User: The target is the cyclin N-terminal domain of human Cyclin-T2.

Target sequence: FFTREQLENTPSRRCGVEADKELSCRQQAANLIQEMGQRLNVSQLTINTAIVYMHRFYMHHSFTKFNKNIISSTALFLAAKVEEQARKLEHVIKVAHACLHPLEPLLDTKCDAYLQQTQELVILETIMLQTLGFEI

Starting nanobody, numbered sequentially along its chain: EVKLVESGGGLVQPGGSLRLSCAASGGISSLDIVGWYRQTPGKQRDLVADIRLLGRLNYGDSVKGRFTISRDNTKNTVYLQMNSLKPEDTAVYYCARVDFGNTEDDFTVDKYWGQGTQVTVSS

Predicted starting complex, target first:
């Protein structure tokens, strides 16, 4: 993946994120991807691909600029398509919400908040594709 | 039918301990999220602790180091050991379970709550 030196000079570090905080954010994102992927019944290969996409994304972007929870969902959505285990965007958004907010009512797919999340995820997928340089 | 039955609540002095139990009918899957939440009057339910995938434990900030969540899969029971209790811990404690249903074309999330058990930490 990345050298130790590359991991010590990330955009998050340059934005003032301490090394232990960045490691924690990376672990939290990886844990979330694992939870979502298993609950969507994608393969471990797909989950691992999504985790790699998340790590590569944050070698080019800071956690202070891109929310780790949304990027985790985006990475899983993209990885599932790449590994020929596509899942509906609705299901990715629902599982993310359930994993992050188990106390809250289920997200209503007919409300404006849901529509905004779908639009945001599509935009972030485009940014992720551009960041990773070749995965279309 | 999924039922969650809490027990173990009661009145305790500050500094005391209680152990809450939640018996779950129908078994608990490794994919389920199970945990304890609490509610004081006029406030929303707050996370106390839950058990995540692969047994990862998650605690609310105000209870870290004092409370311990565990589960016994042979008894389908979730426990909350509450030590060093404070008056601020006074609340109704709810057991909760989040189940996931998944097929390639259908995905569901179902939430189940117990009836709640009162914990009162006096003066």
């Amino acid at each position: 993946f990345f050298t130790r030196e590359q991991l010590e000079n990330t955009p998050s570090r340059r934005c003032g994120v301490e090394a232990d905080k960045e490691l924690s954010c990376r672990q939290q994102a990886a844990n979330l991807i694992q939870e979502m992927g298993q609950r969507l019944n994608v393969s471990q290969l797909t989950i691992n691909t999504a985790i790699v996409y998340m790590h590569r994304f944050y070698m080019h972007h800071s956690f202070t600029k891109f929310n780790k929870n949304i990027i985790s969902s985006t990475a899983l959505f993209l990885a599932a398509k790449v590994e020929e285990q596509a899942r509906k965007l609705e299901h990715v958004i629902k599982v993310a919400h359930a994993c992050l907010h188990p106390l809250e009512p289920l997200l209503d797919t007919k409300c404006d908040a849901y529509l905004q999340q779908t639009q945001e995820l599509v935009i972030l997928e485009t940014i992720m594709l551009q960041t990773l340089g070749f995965e279309i | 039918e999924v039922k969650l039955v809490e027990s173990g609540g009661g009145l305790v002095q500050p500094g005391g301990s209680l152990r809450l139990s939640c018996a779950a009918s129908g078994g608990i899957s490794s994919l389920d999220i199970v945990g304890w939440y609490r509610q004081t009057p006029g406030k929303q339910r707050d996370l106390v602790a839950d058990i995540r995938l692969l047994g990862r434990l998650n605690y609310g900030d105000s209870v870290k180091g004092r409370f311990t969540i565990s589960r016994d899969n042979t008894k389908n029971t979730v426990y909350l050991q509450m030590n060093s209790l404070k008056p601020e811990d006074t609340a109704v404690y709810y057991c909760a379970r989040v189940d996931f249903g998944n097929t390639e074309d259908d995905f569901t999330v179902d939430k189940y709550w117990g009836q709640g058990t009162q914990v009162t930490v006096s003066s």

All structures and binding outcomes here are computed predictions, not measurements.

What does Arg56→Leu + Val98→Tyr do to the binder?

Expert: This variant is predicted to be very harmful. In the starting binder, Arg56 in CDR2 forms a salt bridge with target Glu35, and Val98 in CDR3 rests against target Pro102. Leucine removes the charge and tyrosine adds bulk, but the variant cannot be placed reliably, so the cause is unclear. The start remains the working design.

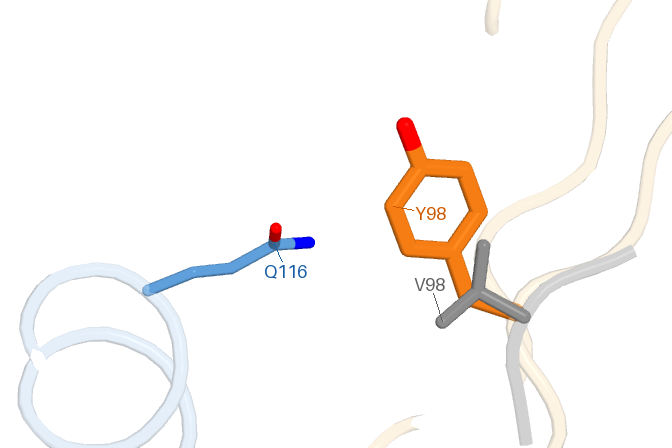
Val98→Tyr near target Gln116, with the old binder overlaid on the new pose (old side chain gray, new orange, target residues blue). Throughout, dashed lines are the polar contacts of just the one model drawn; some don't hold up in repeat predictions, and the text doesn't count them.

User: What about Phe100→Asn + Lys111→Met in CDR3?

Expert: The pair is predicted to be very harmful and is dropped. Binder Phe100 lies against target Arg39 and Ala98, while Lys111 hydrogen-bonds to the target backbone at Pro102 and Glu104. Asparagine lacks the ring, and methionine's side chain cannot donate those bonds. No trustworthy pose emerges, and either loss could be responsible.

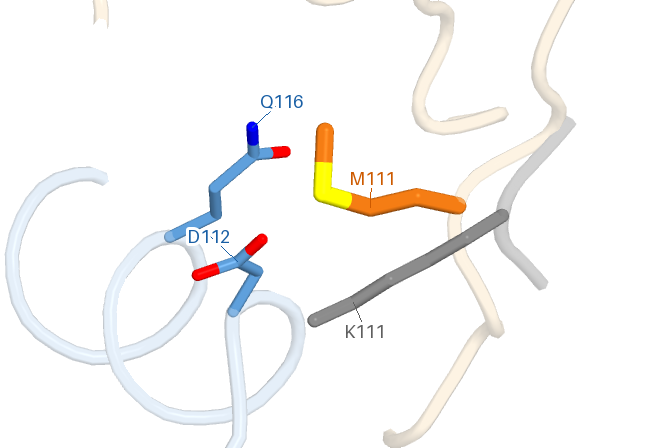
Lys111→Met with target Asp112 and Gln116, the old binder overlaid on the new pose.

User: And Asp106→Gln + Phe107→Val, in the same loop?

Expert: These are predicted to be harmless but bring no gain, so the working design stands. Binder position 106 only grazes target His91 either way. Phe107 nestles against target Leu40, His91, Lys94 and Val95, whereas valine keeps the His91 contact and bonds to Lys94 through its backbone. New contacts elsewhere, including a salt bridge from binder Asp105 to target Lys88, may compensate.

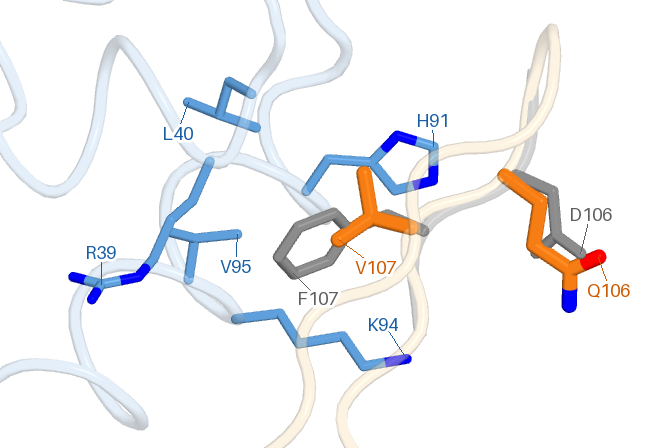
Asp106→Gln + Phe107→Val with target Leu40, His91, Lys94 and Val95.

User: How does Asn102→Tyr + Lys111→Arg fare?

Expert: Predicted to be helpful, this CDR3 pair becomes the working design. Where Asn102 bonds to the backbone of target Leu40, tyrosine spreads its ring across Leu40, Asn41 and Arg87 and hydrogen-bonds to Arg87. Binder Arg111 keeps the bond to target Glu104 and lies along Leu103 and Pro105. Tyrosine's broader contact is a plausible cause, though the substitutions are not separated.

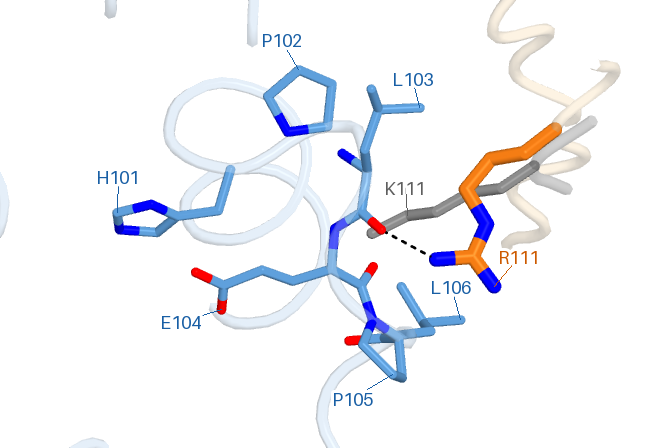
Lys111→Arg beside the target stretch from His101 to Leu106.

User: What happens with Arg56→Tyr alone?

Expert: It is predicted to be harmless, with no advantage, and is not kept. This CDR2 position loses its salt bridge to target Glu35 and its hydrogen bond to Asn31, which tyrosine merely brushes. Binder Leu54 meanwhile meets target Gln34, among other shifts. The Arg56 salt bridge therefore looks dispensable here.

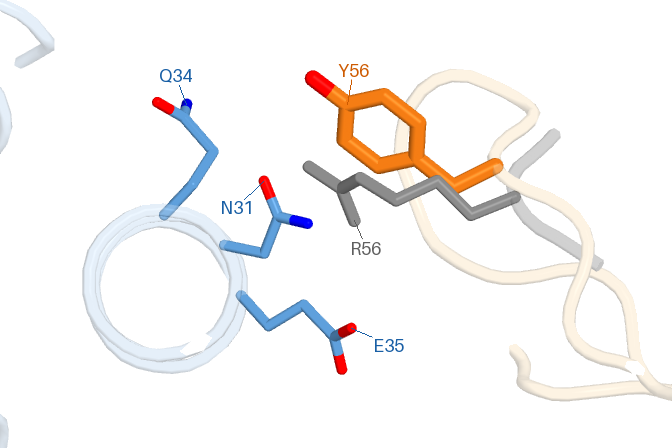
Arg56→Tyr with target Asn31, Gln34 and Glu35.

User: And Phe100→Trp?

Expert: On its own, this substitution is predicted to be very harmful, so Phe100 stays. Its ring sits against target Arg39 and Ala98, and the larger indole may not fit there. That is only an inference, since the variant's pose is uncertain, but being aromatic is evidently not enough.

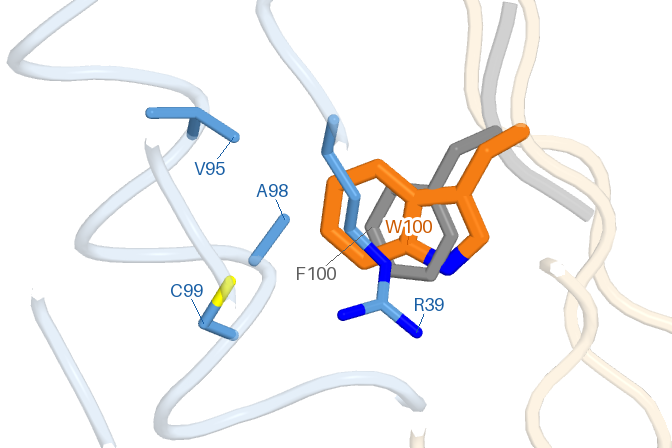
Phe100→Trp with target Arg39, Val95, Ala98 and Cys99.

User: What comes of Leu53→Ile + Arg111→Lys?

Expert: The combination is predicted to be harmful and is set aside. In CDR2, Leu53 touches Gln34, Glu35 and Gln38 on a target helix, while isoleucine reaches only Gln38. Lys111 still bonds to the target backbone but shifts its packing from Leu103 and Pro105 to Pro102 and Leu106. Binder Ile33 and Val98 also lose touch with target Pro102, so several small losses may add up.

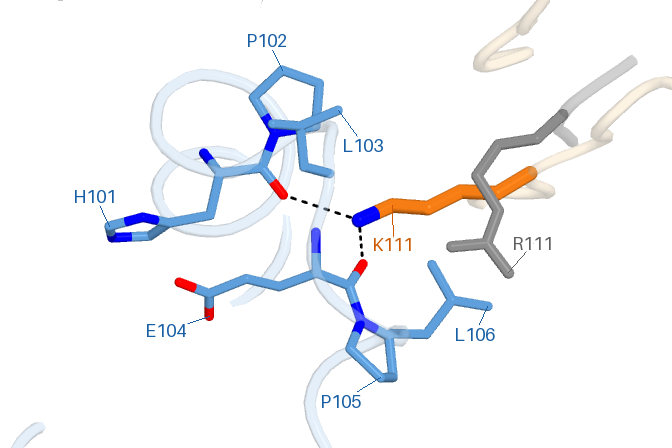
Arg111→Lys beside target residues His101 to Leu106.

User: How about Asp32→Ala + Glu104→Pro?

Expert: Together they are predicted to be helpful, and both enter the working design. Before and after, position 32 in CDR1 hardly reaches target Arg39, and position 104 in CDR3 only skims target Lys88 and His91. Binder Val109 regains contact with target Ala98, but the contacts explain little. Proline might steady the loop by restricting its backbone.

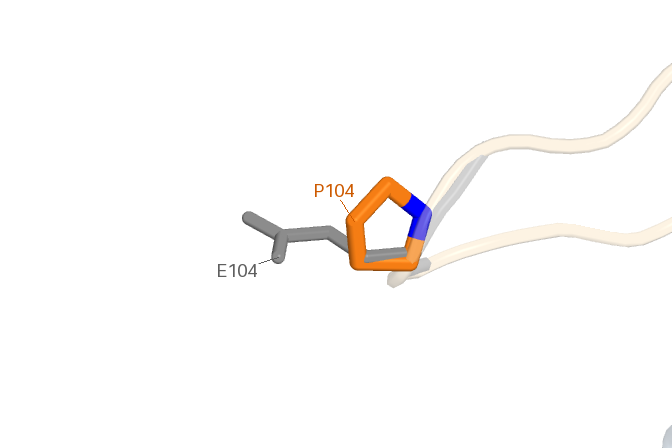
Glu104→Pro on the binder, with no target residue near enough to draw.

User: What does Tyr102→Asn + Asp106→Glu do?

Expert: It is predicted to be harmful, and neither substitution is kept. Asn102 touches target Leu40 and bonds to its backbone, but gives up tyrosine's contacts with Asn41 and Arg87. Binder position 106 stays acidic and at the fringe of target His91, which makes the missing tyrosine the likelier cause.

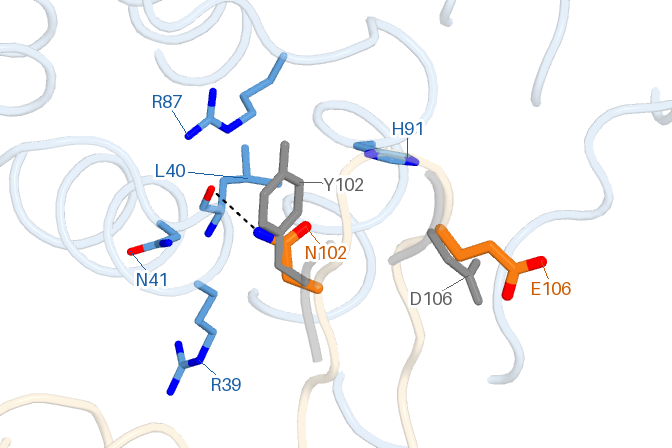
Tyr102→Asn + Asp106→Glu with target Leu40, Asn41, Arg87 and His91.

User: And Phe100→Gln + Pro104→Asp?

Expert: This variant is predicted to be very harmful and is discarded. It replaces the ring against target Arg39 and Ala98 with a flexible polar chain, and removes the binder's peripheral proline. Without a dependable pose the blame cannot be divided, although the result matches the other Phe100 replacements.

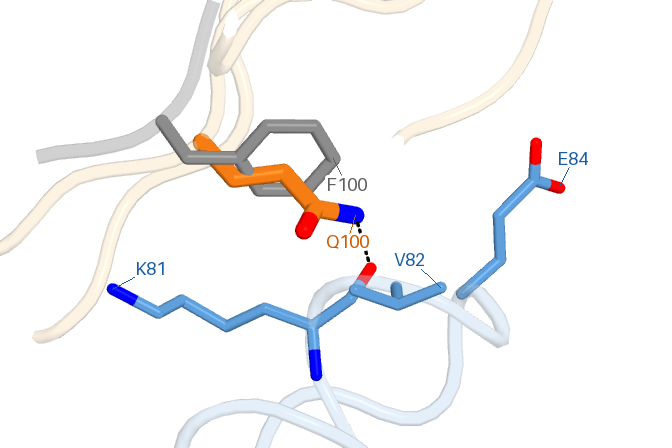
Phe100→Gln with target Lys81, Val82 and Glu84, the old binder overlaid on the new pose.

User: What about Leu31→Asn + Arg111→Lys?

Expert: The pair is predicted to be harmless, roughly matching the working design, which stays. In CDR1, Asn31 loses leucine's contact with target Gln38 but keeps the hydrogen bond to Arg39, which comes from the binder's backbone. Lys111 still touches target Leu103 and bonds to the Glu104 backbone, suggesting that either long, basic side chain can serve.

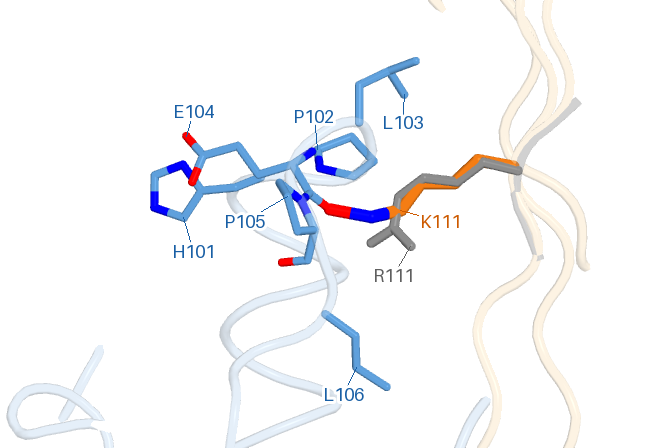
Arg111→Lys with target His101 through Leu106.

User: How does Leu53→Val + Val98→Ile turn out?

Expert: It is predicted to be very helpful and becomes the working design. Val53 keeps leucine's contacts with target Gln34, Glu35 and Gln38, while Ile98 stays on target Pro102 but leaves Leu103. Elsewhere, binder Leu54 gains target Gln34, and binder Phe107 gains target Leu106. The resized hydrophobic side chains may let the loops settle better, but these modest shifts do not fully explain so large a gain.

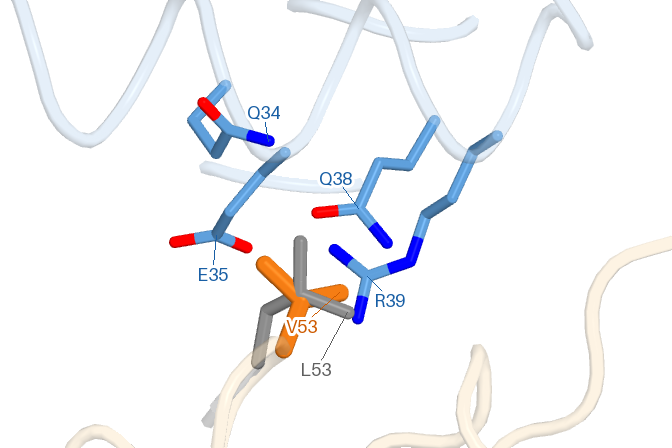
Leu53→Val with target Gln34, Glu35, Gln38 and Arg39.

User: And Leu31→Thr + Pro104→Asn?

Expert: Predicted to be harmless but no better, these are not carried forward. Thr31 preserves leucine's contact with target Gln38 and its backbone bond to Arg39, and adds packing against Arg39. Binder position 104 bonds to target Lys88 through its backbone with either residue. Reliance on the main chain may explain the tolerance at both sites.

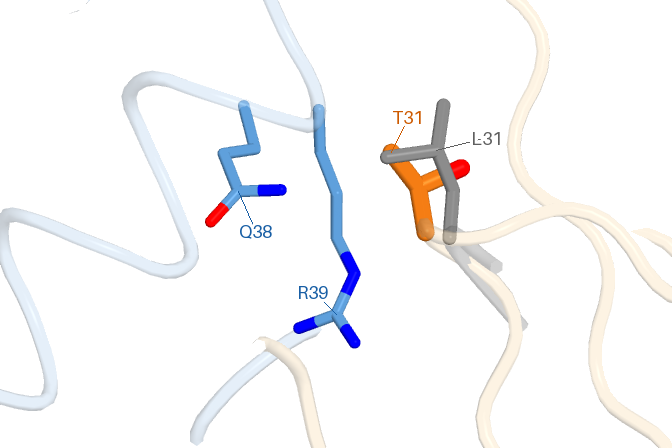
Leu31→Thr with target Gln38 and Arg39.

User: What follows from Ile98→Trp + Asp105→Thr?

Expert: This CDR3 pair is predicted to be very harmful, leaving the working design unchanged. Ile98 sits against target Pro102, whereas Asp105 scarcely meets target Lys88 and His91. The variant has no reliable placement, as with the earlier one carrying Tyr98. Large rings may crowd position 98, though neither is tested alone.

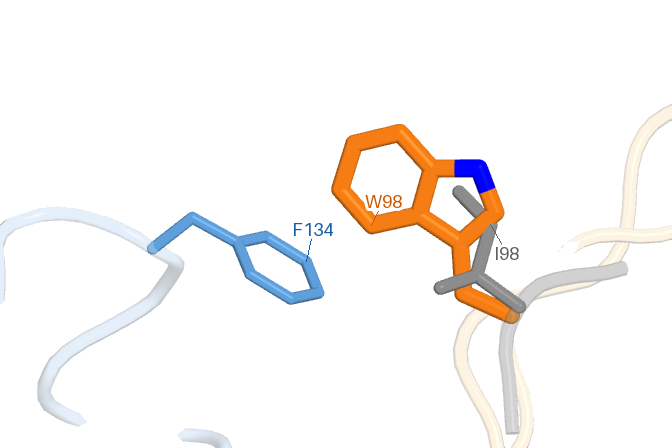
Ile98→Trp with target Phe134, the old binder overlaid on the new pose.

User: What about Tyr102→Asn + Arg111→Lys?

Expert: Restoring these starting residues is predicted to be very harmful, so Tyr102 and Arg111 remain. The tyrosine covers target Leu40, Asn41 and Arg87, and the arginine bonds to the target backbone at Pro102 and Glu104. The new contacts are too uncertain to read. Since Lys111 is tolerated in another variant, losing tyrosine probably matters more.

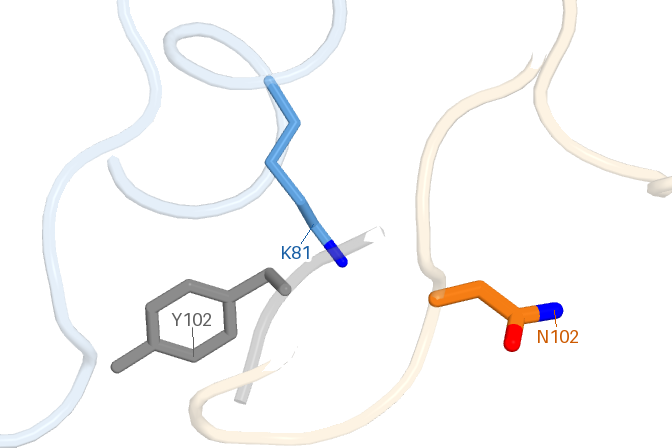
Tyr102→Asn with target Lys81, the old binder overlaid on the new pose.

User: And Asp105→Ser + Phe107→Ile?

Expert: The variant is predicted to be very harmful and is rejected. Binder Asp105 is peripheral, but Phe107 spans target Leu40, His91, Lys94, Val95 and Leu106. Isoleucine may be unable to cover that surface, although there is no credible pose to confirm it.

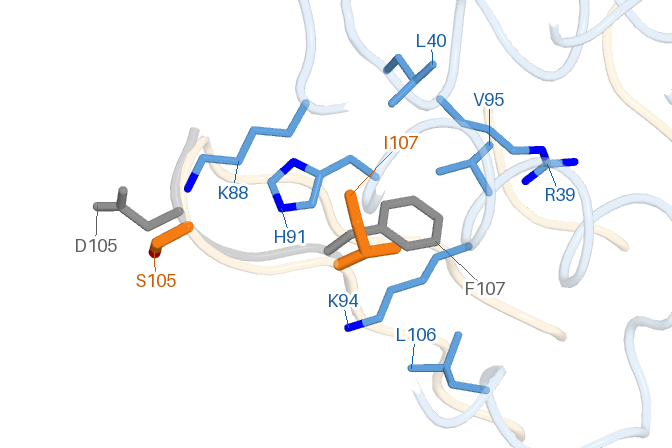
Asp105→Ser + Phe107→Ile with target Leu40, Lys88, His91, Lys94, Val95 and Leu106.

User: How does Asp106→Ser + Phe107→Ile compare with the working design?

Expert: It too is predicted to be very harmful and is dropped. Ser106, like aspartate, only grazes target His91. Ile107 retains target His91 and Val95 but loses Leu40, Lys94 and Leu106, which points to lost packing. Yet valine is tolerated here in the starting design, alongside Gln106, so the need for the ring may depend on the surrounding sequence.

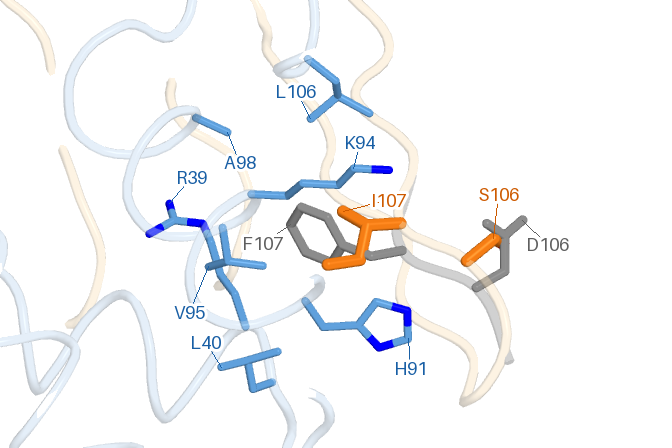
Asp106→Ser + Phe107→Ile with target Leu40, His91, Lys94, Val95 and Leu106.

User: What does Leu54→Asn do?

Expert: This CDR2 substitution is predicted to be slightly helpful and joins the working design. Leucine leans on target Gln34, whereas asparagine hydrogen-bonds to Gln38. An amide plausibly suits this polar helix face better, though binder Val109 loses its contact with target Leu106.

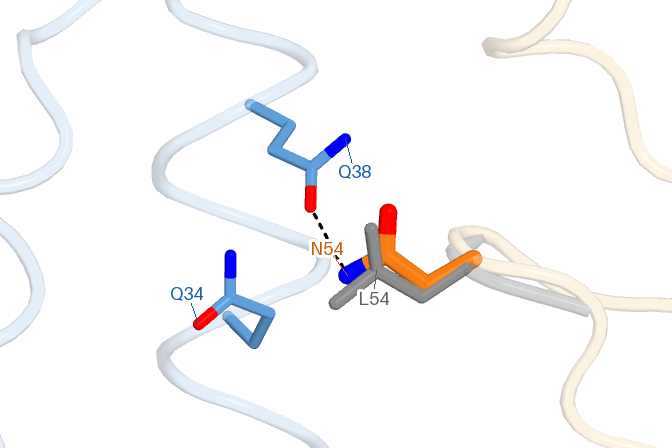
Leu54→Asn with target Gln34 and Gln38.

User: Which design is best overall?

Expert: The best carries Asp32→Ala + Leu53→Val + Leu54→Asn + Val98→Ile + Asn102→Tyr + Glu104→Pro + Lys111→Arg. It is predicted to bind far better than the start, with a confidently modelled interface.

Its sequence: EVKLVESGGGLVQPGGSLRLSCAASGGISSLAIVGWYRQTPGKQRDLVADIRVNGRLNYGDSVKGRFTISRDNTKNTVYLQMNSLKPEDTAVYYCARIDFGYTPDDFTVDRYWGQGTQVTVSS

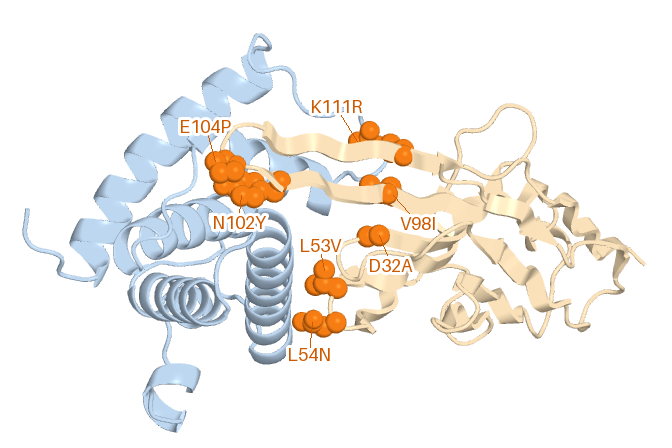
The whole final complex, target pale blue and binder pale orange, with side chains that differ from the start as orange spheres.

User: What does this target want from a binder?

Expert: The predictions favor an aromatic CDR3: Phe100 against target Arg39, Tyr102 across target Leu40, Asn41 and Arg87, and Phe107 on the target patch around His91 and Val95. The target's Pro102 to Glu104 loop suits a medium aliphatic residue at binder position 98 and a long, basic hydrogen-bond donor at 111. The binder's framework Tyr37 and Trp113 also touch that loop but are untested.

In CDR2, the favored design sets a compact Val53 and a polar Asn54 against the helix bearing target Gln38, while binder Arg52, also untested, pairs with target Glu35. Binder positions 31, 56 and 104 appear more forgiving.

The predictions argue against replacing Phe100, even with tryptophan. On the evidence of paired substitutions, they also disfavor asparagine at 102, isoleucine at 107 and bulky rings at 98.